# An antibody Fv against a Marinobacter tetratricopeptide repeat protein

A phenylalanine on the target's last helix, right beside an arginine, is the landmark of this site. The target is a tetratricopeptide repeat protein from an unclassified Marinobacter, possibly just one domain of it, and the binder is an antibody Fv. Every structure and every effect on binding described here is predicted by computation, not measured.

Target sequence: MEAAAGDAEAQTDLALLFLDADKPDLGLHWLTLAADQGHPDAMHHLSKLYIQGSGTPQNDSLGLMWLAKAAALGHVIAGEQVTALTRFRKA

Starting Fv: VH: QVQLQQWGAGLLKPSETLSLTCAVYGGSVSDDYWSWIRQPPGKGLEWIGEINHSEPPNYNPSLKSRVTISVDTSKNQFSLKLSSVTAADTAVYYCARSVRTESVSGIDNWGQGTLVTVSS VL: DVVMTQSPLSLPVTPGEPASISCRSSQSLLNSAELDALDWYLQKPGQSPQLLIYLASFRASGVPDRFSGSGSGTDFTLKISRVEAEDVGVYYCMQGTQLPLTFGQGTKVEIK

Folding the sequences together gives this model.
Amino acid sequence: MEAAAGDAEAQTDLALLFLDADKPDLGLHWLTLAADQGHPDAMHHLSKLYIQGSGTPQNDSLGLMWLAKAAALGHVIAGEQVTALTRFRKA
Amino acid sequence: QVQLQQWGAGLLKPSETLSLTCAVYGGSVSDDYWSWIRQPPGKGLEWIGEINHSEPPNYNPSLKSRVTISVDTSKNQFSLKLSSVTAADTAVYYCARSVRTESVSGIDNWGQGTLVTVSS
Amino acid sequence: DVVMTQSPLSLPVTPGEPASISCRSSQSLLNSAELDALDWYLQKPGQSPQLLIYLASFRASGVPDRFSGSGSGTDFTLKISRVEAEDVGVYYCMQGTQLPLTFGQGTKVEIK
């Protein structure tokens, strides 16, 4: 029950189990708790839920915000994704 | 915002060389990849090729032997030449800005289009 | 070359109703950056194509939120939640994973 005790890695692992079980609303809950603690993998997963509208209404702005935070903390895949998205944006 | 304006001769005879020019406004031709796409009347889209100022161009293999894409940095323009045209080359031709990264390629801005008709 | 296949090729719609367009690729479009390099374009009558959706699900600037893209890998969908008269034209998907860039055949959306 390390997730309930606030361990961000455990919260992320639990969220992924909920996503695998097709329960994205519960996945969103646990990912949000881990991301608020600065866990880069949780931020990256959370960004995907917002962008896809999975477990939450689609929200590209909020998804991109979490993606940029993950990238700023050195998350490699998030960094590559931010680069591609920035190239499609104008000005 | 980048804007593209294109021009060139719209009526050709078989065996002539198609030549089109695209001017870039609101940006520099040196900064991005630039592409040409064509659309035969009533049909779909075909990517012809792309160029970046600093690199060799990339061409669709279906057209590679007849296609040349060039950049003129002093005029902030890029151009398309397609040699030995036939009626099958009749299409609307578009210049465009390519989005290019290590992992993706796409097209985000399109010129107004130029109809090129190859007569018989 | 990556072959892009759209269905339906013709889609008559009633204004106010939803519409859905399918695009399938002969190869996965999911790249090493975990991005699906699939873009959607709308070509309105007499106009150049315009970018609607990039990277499967991101709306281009100025595109209304009634347009949404979804899917991953080889199967992708463009949805219009409530079709308006200004949405008529031909919709194309395009893959951006490898050269040559290739387009679907187009889906003509028109008011019935």

Numbering is sequential along each chain, with no antibody scheme applied. Binder residues are labeled heavy or light, and all others belong to the target.

In the starting model, target Phe88 is surrounded by heavy Val99 and light Asp39, Leu51, Tyr54 and Leu55. Heavy CDR-H3 lies against Arg87, light CDR-L1 reaches Lys48 and Gln81, and light Phe58 rests on Ile51, Leu64 and Leu85. Each mutant is compared with its parent, the best design up to that point.

## 1. Light Ser57

Tyrosine in place of light Ser57, in CDR-L2, is favored by the calculation. The serine only grazes target Ile51, Gln58 and Asp60. The tyrosine packs against Ile51 and Gln52 and gains a backbone hydrogen bond with Gln58, so its ring probably covers surface that serine is too short to reach. This mutant becomes the parent.

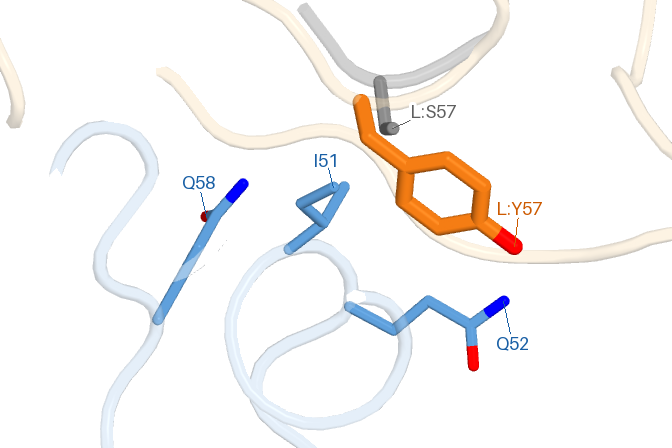
Tyrosine in place of light Ser57 near target Ile51, Gln52 and Gln58, with the old side chain gray, the new one orange and target residues blue. Here and below, any dashes link polar atoms that lie close in one sampled model; some don't hold up in repeat predictions, and the text doesn't count them.

## 2. Light Tyr57

With alanine in place of light Tyr57, the mutant is disfavored. The packing on Ile51 and Gln52 disappears and the hydrogen bond with Gln58 fades to a faint contact; heavy Thr101 also comes away from Arg87. Both small residues trail tyrosine, which suggests that the ring's reach matters.

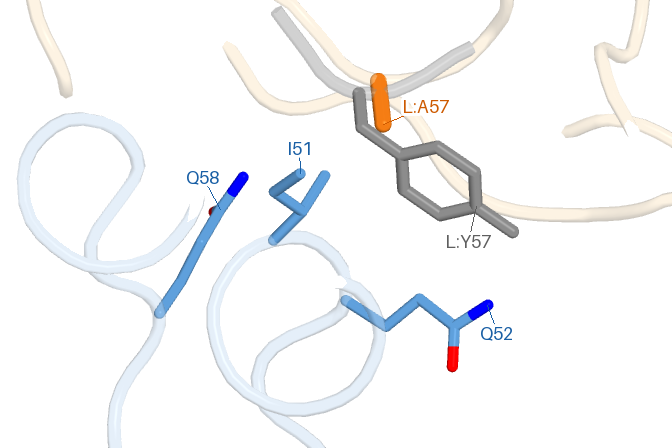
Alanine in place of light Tyr57, with target Ile51, Gln52 and Gln58.

## 3. Light Glu34 and Asp39

Tryptophan in place of both light Glu34 and light Asp39, in CDR-L1, is strongly disfavored. In the parent, Glu34 forms a salt bridge with target Lys48, lies against Ile77 and shares a backbone hydrogen bond with Gln81, while Asp39 skims Phe88. The mutant cannot be placed reliably on the target. Lost charge and added bulk are both plausible causes, and the substitutions cannot be judged separately.

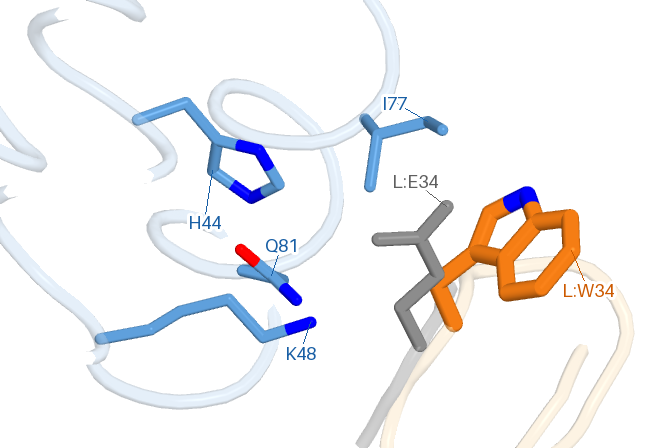
Tryptophan in place of light Glu34, with target His44, Lys48, Ile77 and Gln81.

## 4. Light Glu34 and Phe58

Glycine in place of light Glu34, with leucine in place of light Phe58, is heavily disfavored by the calculation. Again no trustworthy complex emerges. Glycine removes the carboxylate that meets Lys48 and may loosen the loop, while leucine removes the ring from Ile51, Leu64 and Leu85. Losing Glu34 is common to this mutant and the previous one, though neither tests it alone.

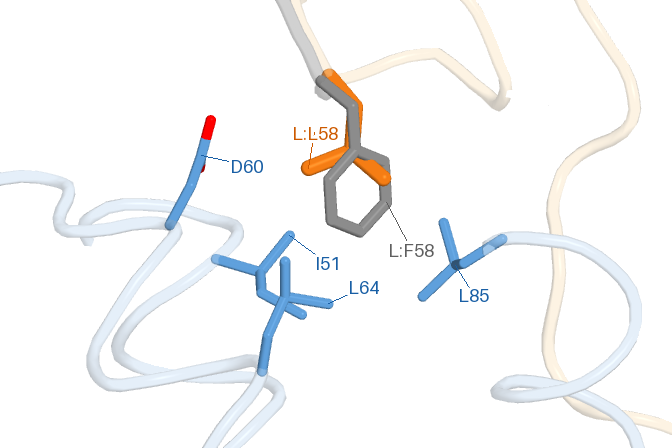
Leucine in place of light Phe58, with target Ile51, Asp60, Leu64 and Leu85.

## 5. Light Tyr54 and Phe58

The calculation is indifferent to phenylalanine in place of light Tyr54, a framework residue, combined with leucine in place of light Phe58. Phe54 keeps the packing on target Leu85 and Phe88 and adds Arg89. Leu58 holds Ile51 and Leu85, trading Leu64 for Asp60. Nonpolar side chains apparently suffice at both positions, which points to the glycine as the likelier problem in mutant 4. The parent stays.

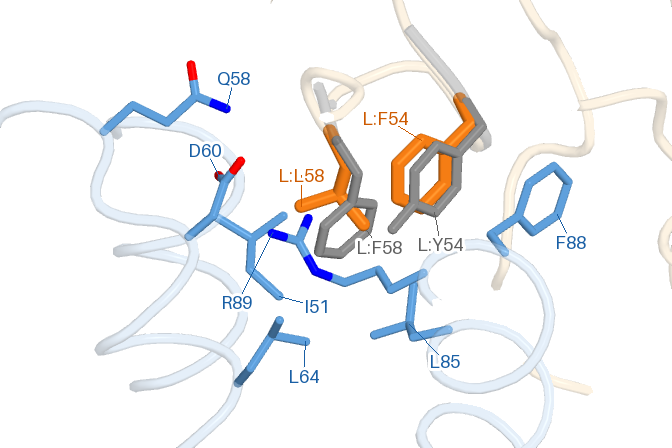
Phenylalanine in place of light Tyr54 and leucine in place of light Phe58, with target residues including Ile51, Leu64, Leu85 and Phe88.

## 6. Heavy Ser103

Threonine in place of heavy Ser103 is neutral. Neither residue makes lasting contact with the target from this part of CDR-H3, so the extra methyl group presumably has little to act on.

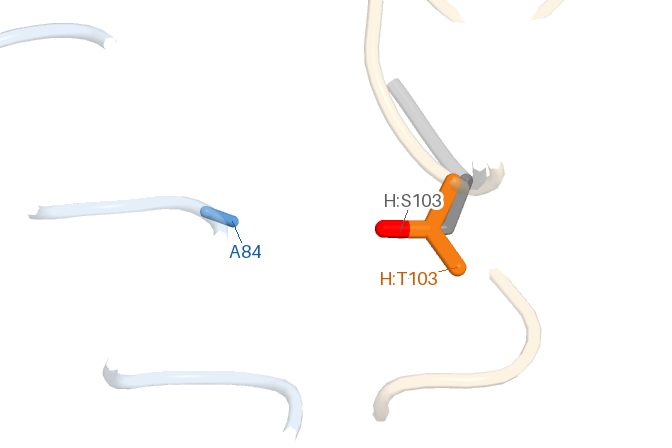
Threonine in place of heavy Ser103, with target Ala84.

## 7. Heavy Arg100

Putting threonine in place of heavy Arg100 gives a strongly disfavored mutant. The parent has a backbone hydrogen bond between this CDR-H3 residue and target Arg87, whereas the threonine hardly reaches Arg87. A side chain can influence such a bond indirectly, and a beta-branched one may shift the loop's conformation.

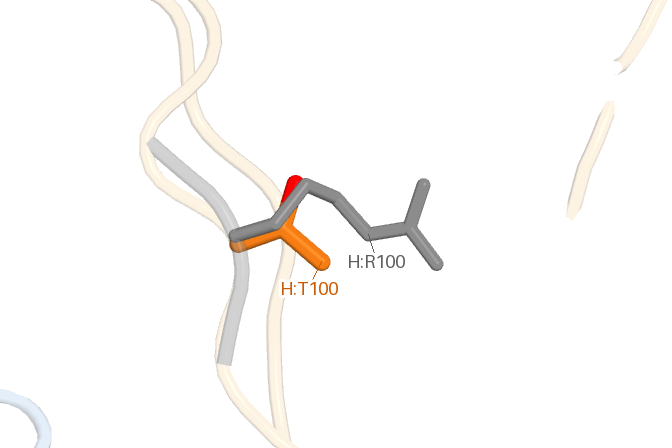
Threonine in place of heavy Arg100, with no target residue near enough to draw.

## 8. Heavy Arg97 and Val99

The calculation disfavors valine in place of heavy Arg97 together with phenylalanine in place of heavy Val99. Arg97 brushes target Arg87, Lys90 and Ala91, and valine loses those contacts. Phe99 still packs on Arg87 and Phe88. Heavy Asp108 gains a salt bridge with Arg87, while heavy Thr101 leaves Ala84. The loop seems to rearrange, but either substitution could be responsible.

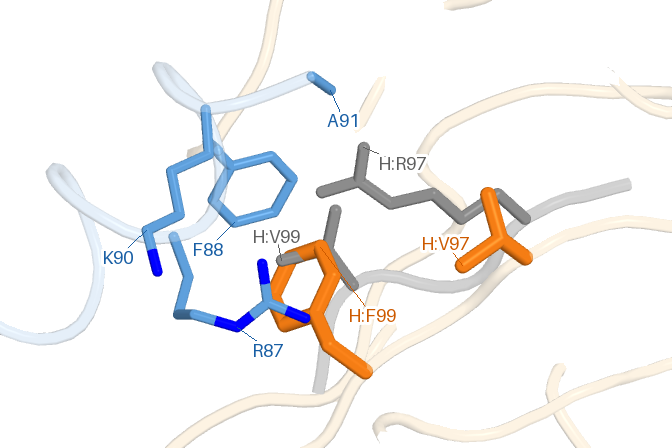
Valine in place of heavy Arg97 and phenylalanine in place of heavy Val99, with target Arg87, Phe88, Lys90 and Ala91.

## 9. Heavy Ser105 and light Ala56

Leucine in place of heavy Ser105, paired with valine in place of light Ala56, is favored. Neither position contacts the target steadily, before or after, although heavy Val104 takes over from heavy Thr101 against Ala84. The larger side chains may help settle CDR-H3 and CDR-L2, but the contacts do not establish why the pair is preferred. Both pass into the new parent.

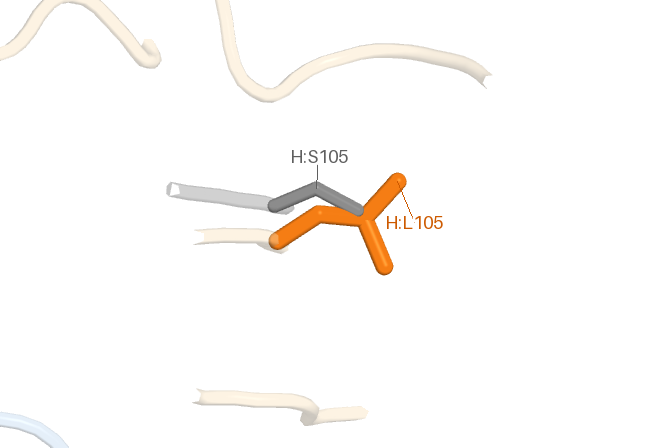
Leucine in place of heavy Ser105, with no target residue within drawing range.

## 10. Heavy Thr101

Isoleucine in place of heavy Thr101 is disfavored by a wide margin. Threonine packs on target Arg87; isoleucine keeps that contact and extends to Thr83 and Ala84, while heavy Val104 loses Ala84. Touching more of the helix is evidently not enough. The missing hydroxyl or the displaced valine may account for the cost.

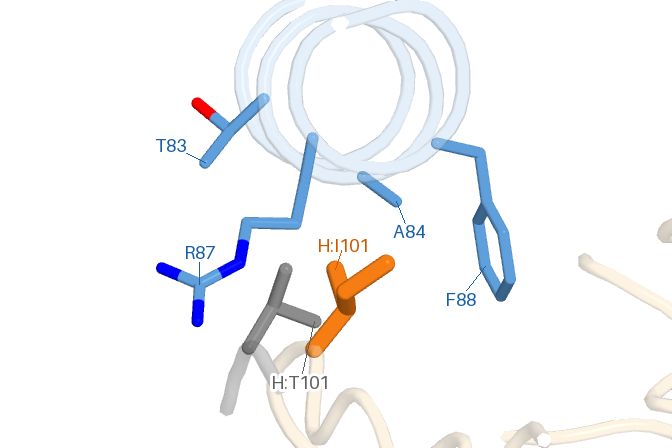
Isoleucine in place of heavy Thr101, with target Thr83, Ala84, Arg87 and Phe88.

## 11. Heavy Asp32 and Asn52

Glutamate in place of heavy Asp32 and serine in place of heavy Asn52 leave the prediction essentially unchanged. Either acid forms a salt bridge from CDR-H1 to target Arg87, so the long arginine can apparently accommodate an extra methylene. Position 52, in CDR-H2, stays clear of the target. The parent is retained.

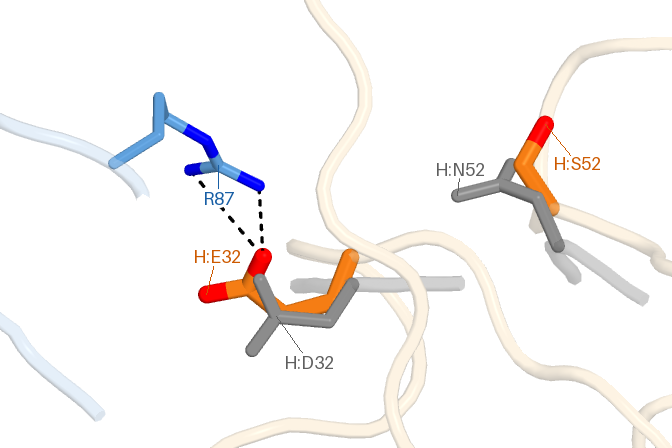
Glutamate in place of heavy Asp32 and serine in place of heavy Asn52, with target Arg87.

## 12. Heavy Val99

Serine in place of heavy Val99 is sharply disfavored by the calculation. Valine packs on both Arg87 and Phe88, serine only on Phe88. Light Asp39 and Leu55 also lose their hold on Phe88, and heavy Thr101 picks up Thr83 and Ala84. A small polar residue seems to undermine the enclosure around the target's ring, across both chains.

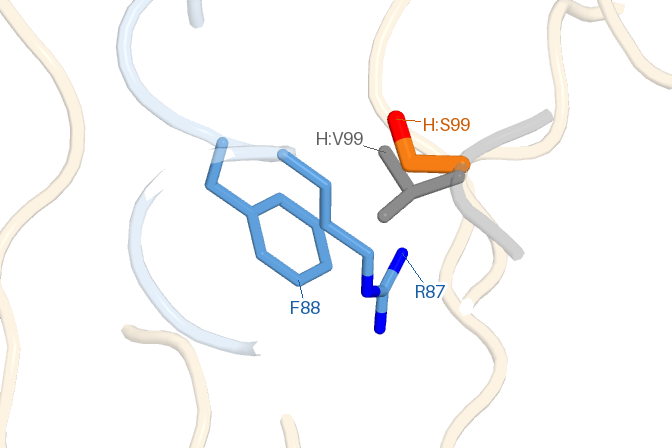
Serine in place of heavy Val99, with target Arg87 and Phe88.

## 13. Heavy Glu102 and Ser103

Aspartate in place of heavy Glu102, with threonine in place of heavy Ser103, is neither favored nor disfavored. Neither acid engages the target. Ser103 now grazes Ala84, and threonine adds only a glancing contact with Glu80. This stretch of CDR-H3 appears to tolerate conservative changes.

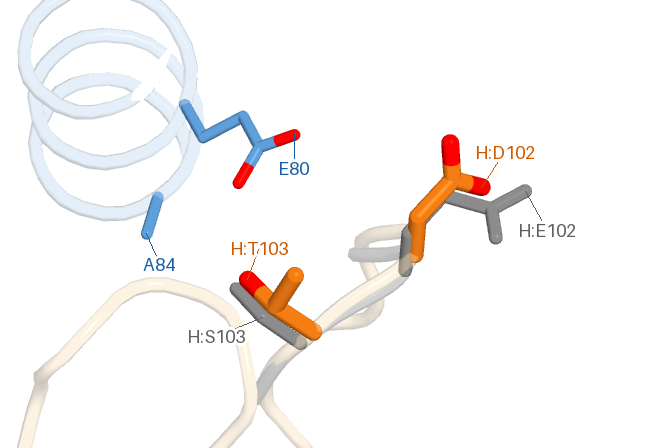
Aspartate in place of heavy Glu102 and threonine in place of heavy Ser103, with target Glu80 and Ala84.

## 14. Heavy Thr101

Phenylalanine in place of heavy Thr101 is disfavored. The residue leaves Arg87 for Glu80, Thr83 and Ala84. Heavy Val104 loses Ala84, light Asp39 loses Phe88, and light Tyr54 gives up a hydrogen bond to Arg89. Like isoleucine, phenylalanine removes the hydroxyl and displaces Val104, which suggests that a small polar residue fits better. The contacts do not explain why isoleucine costs more.

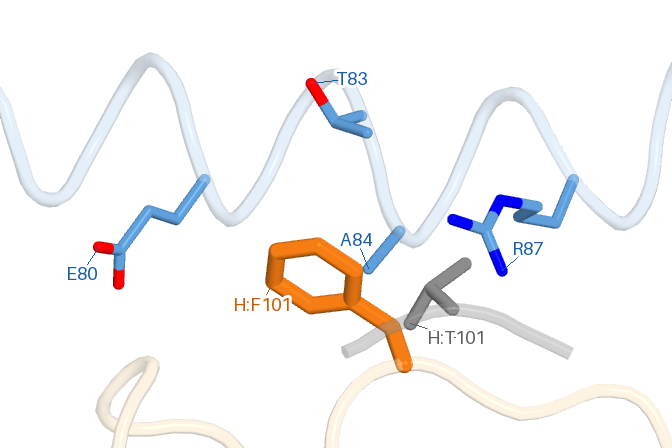
Phenylalanine in place of heavy Thr101, with target Glu80, Thr83, Ala84 and Arg87.

## 15. Heavy Asp32 and light Tyr57

Combining glutamine in place of heavy Asp32 with aspartate in place of light Tyr57 is strongly disfavored. The uncharged glutamine keeps only a marginal contact with Arg87, and the aspartate exchanges the ring's packing on Ile51 and Gln52 for a brush with Gln52. Heavy Thr101 replaces heavy Val104 at Ala84, and light Ala33 gains packing on Glu80. The lost salt bridge and the lost ring may both contribute.

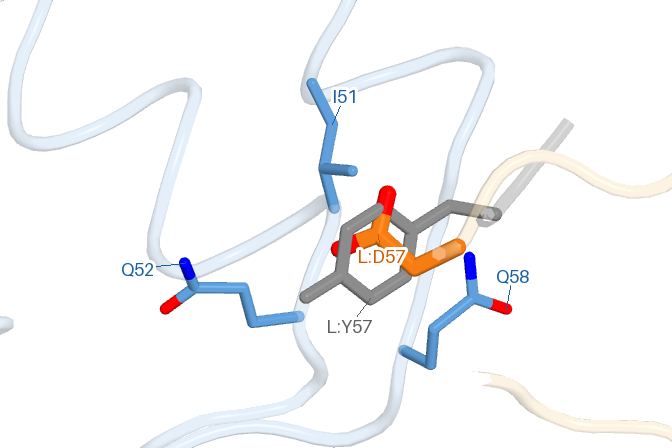
Aspartate in place of light Tyr57, with target Ile51, Gln52 and Gln58.

## 16. Heavy His53 and Glu102

With tyrosine in place of heavy His53 and aspartate in place of heavy Glu102, the calculation shows no real preference. Both positions remain off the target, and heavy Thr101 picks up Thr83 without evident benefit. The parent stands.

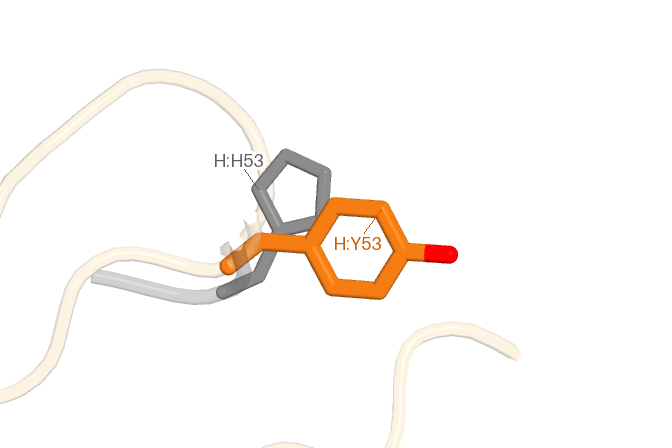
Tyrosine in place of heavy His53, with no target residue close enough to show.

## 17. Heavy Asp108 and light Arg59

Glycine in place of heavy Asp108, along with asparagine in place of light Arg59, is favored by the calculation. Direct contacts actually weaken: Asp108 packs on target Ala91, which glycine only grazes, and Asn59 loses the arginine's faint contact with Asp60. Elsewhere, light Ala33 packs on Glu80, light Glu34 recovers its salt bridge with Lys48, and light Leu55 meets Ala84 as heavy Val104 leaves it. The light chain may be seating better, though neither substitution can take the credit alone. Both are kept.

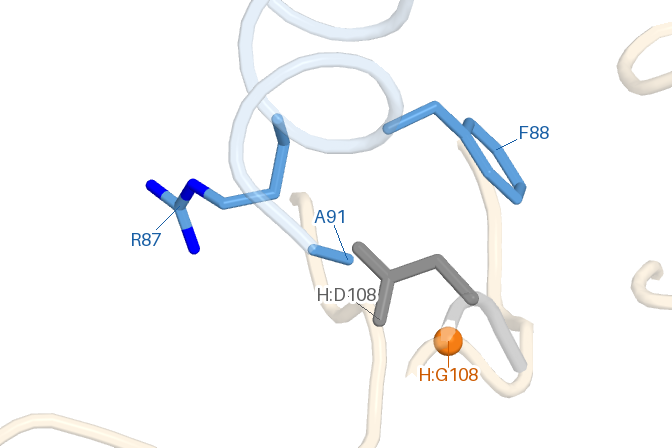
Glycine in place of heavy Asp108, with target Arg87, Phe88 and Ala91.

## The resulting design

Mutant 17 is the best design overall and is strongly favored over the start, with moderate confidence in its predicted interface. It carries heavy Leu105 and Gly108 and light Val56, Tyr57 and Asn59.

Final Fv: VH: QVQLQQWGAGLLKPSETLSLTCAVYGGSVSDDYWSWIRQPPGKGLEWIGEINHSEPPNYNPSLKSRVTISVDTSKNQFSLKLSSVTAADTAVYYCARSVRTESVLGIGNWGQGTLVTVSS VL: DVVMTQSPLSLPVTPGEPASISCRSSQSLLNSAELDALDWYLQKPGQSPQLLIYLVYFNASGVPDRFSGSGSGTDFTLKISRVEAEDVGVYYCMQGTQLPLTFGQGTKVEIK

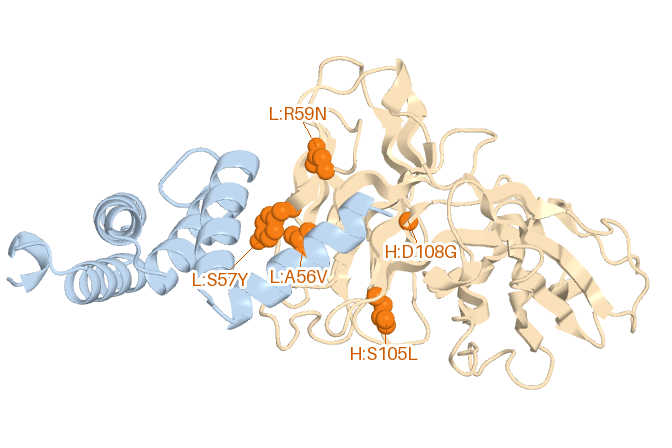
The final complex, with the target pale blue, the binder pale orange and side chains that differ from the start as orange spheres.

## What this target wants from a binder

The predictions favor a largely nonpolar enclosure around target Leu85 and Phe88, built from heavy Val99 and light Leu51, Tyr54 and Leu55, with light Asp39 alongside. Next to it, they favor tyrosine at light 57 over Ile51 and Gln52, and a hydrophobic residue at light 58. Phenylalanine at light 54 with leucine at light 58 is tolerated.

Acids appear to suit the basic residues on either side: light Glu34 for Lys48, and aspartate or glutamate at heavy 32 for Arg87, although neither is tested alone. The calculation also prefers to keep heavy Arg100 and Thr101 against Arg87. Conservative changes at heavy 102 and 103 matter little, while some substitutions at the margins help, apparently indirectly.

The predictions argue against a small residue at light 57, serine at heavy 99, threonine at heavy 100, larger hydrophobic residues at heavy 101, and combinations that remove either of those acids.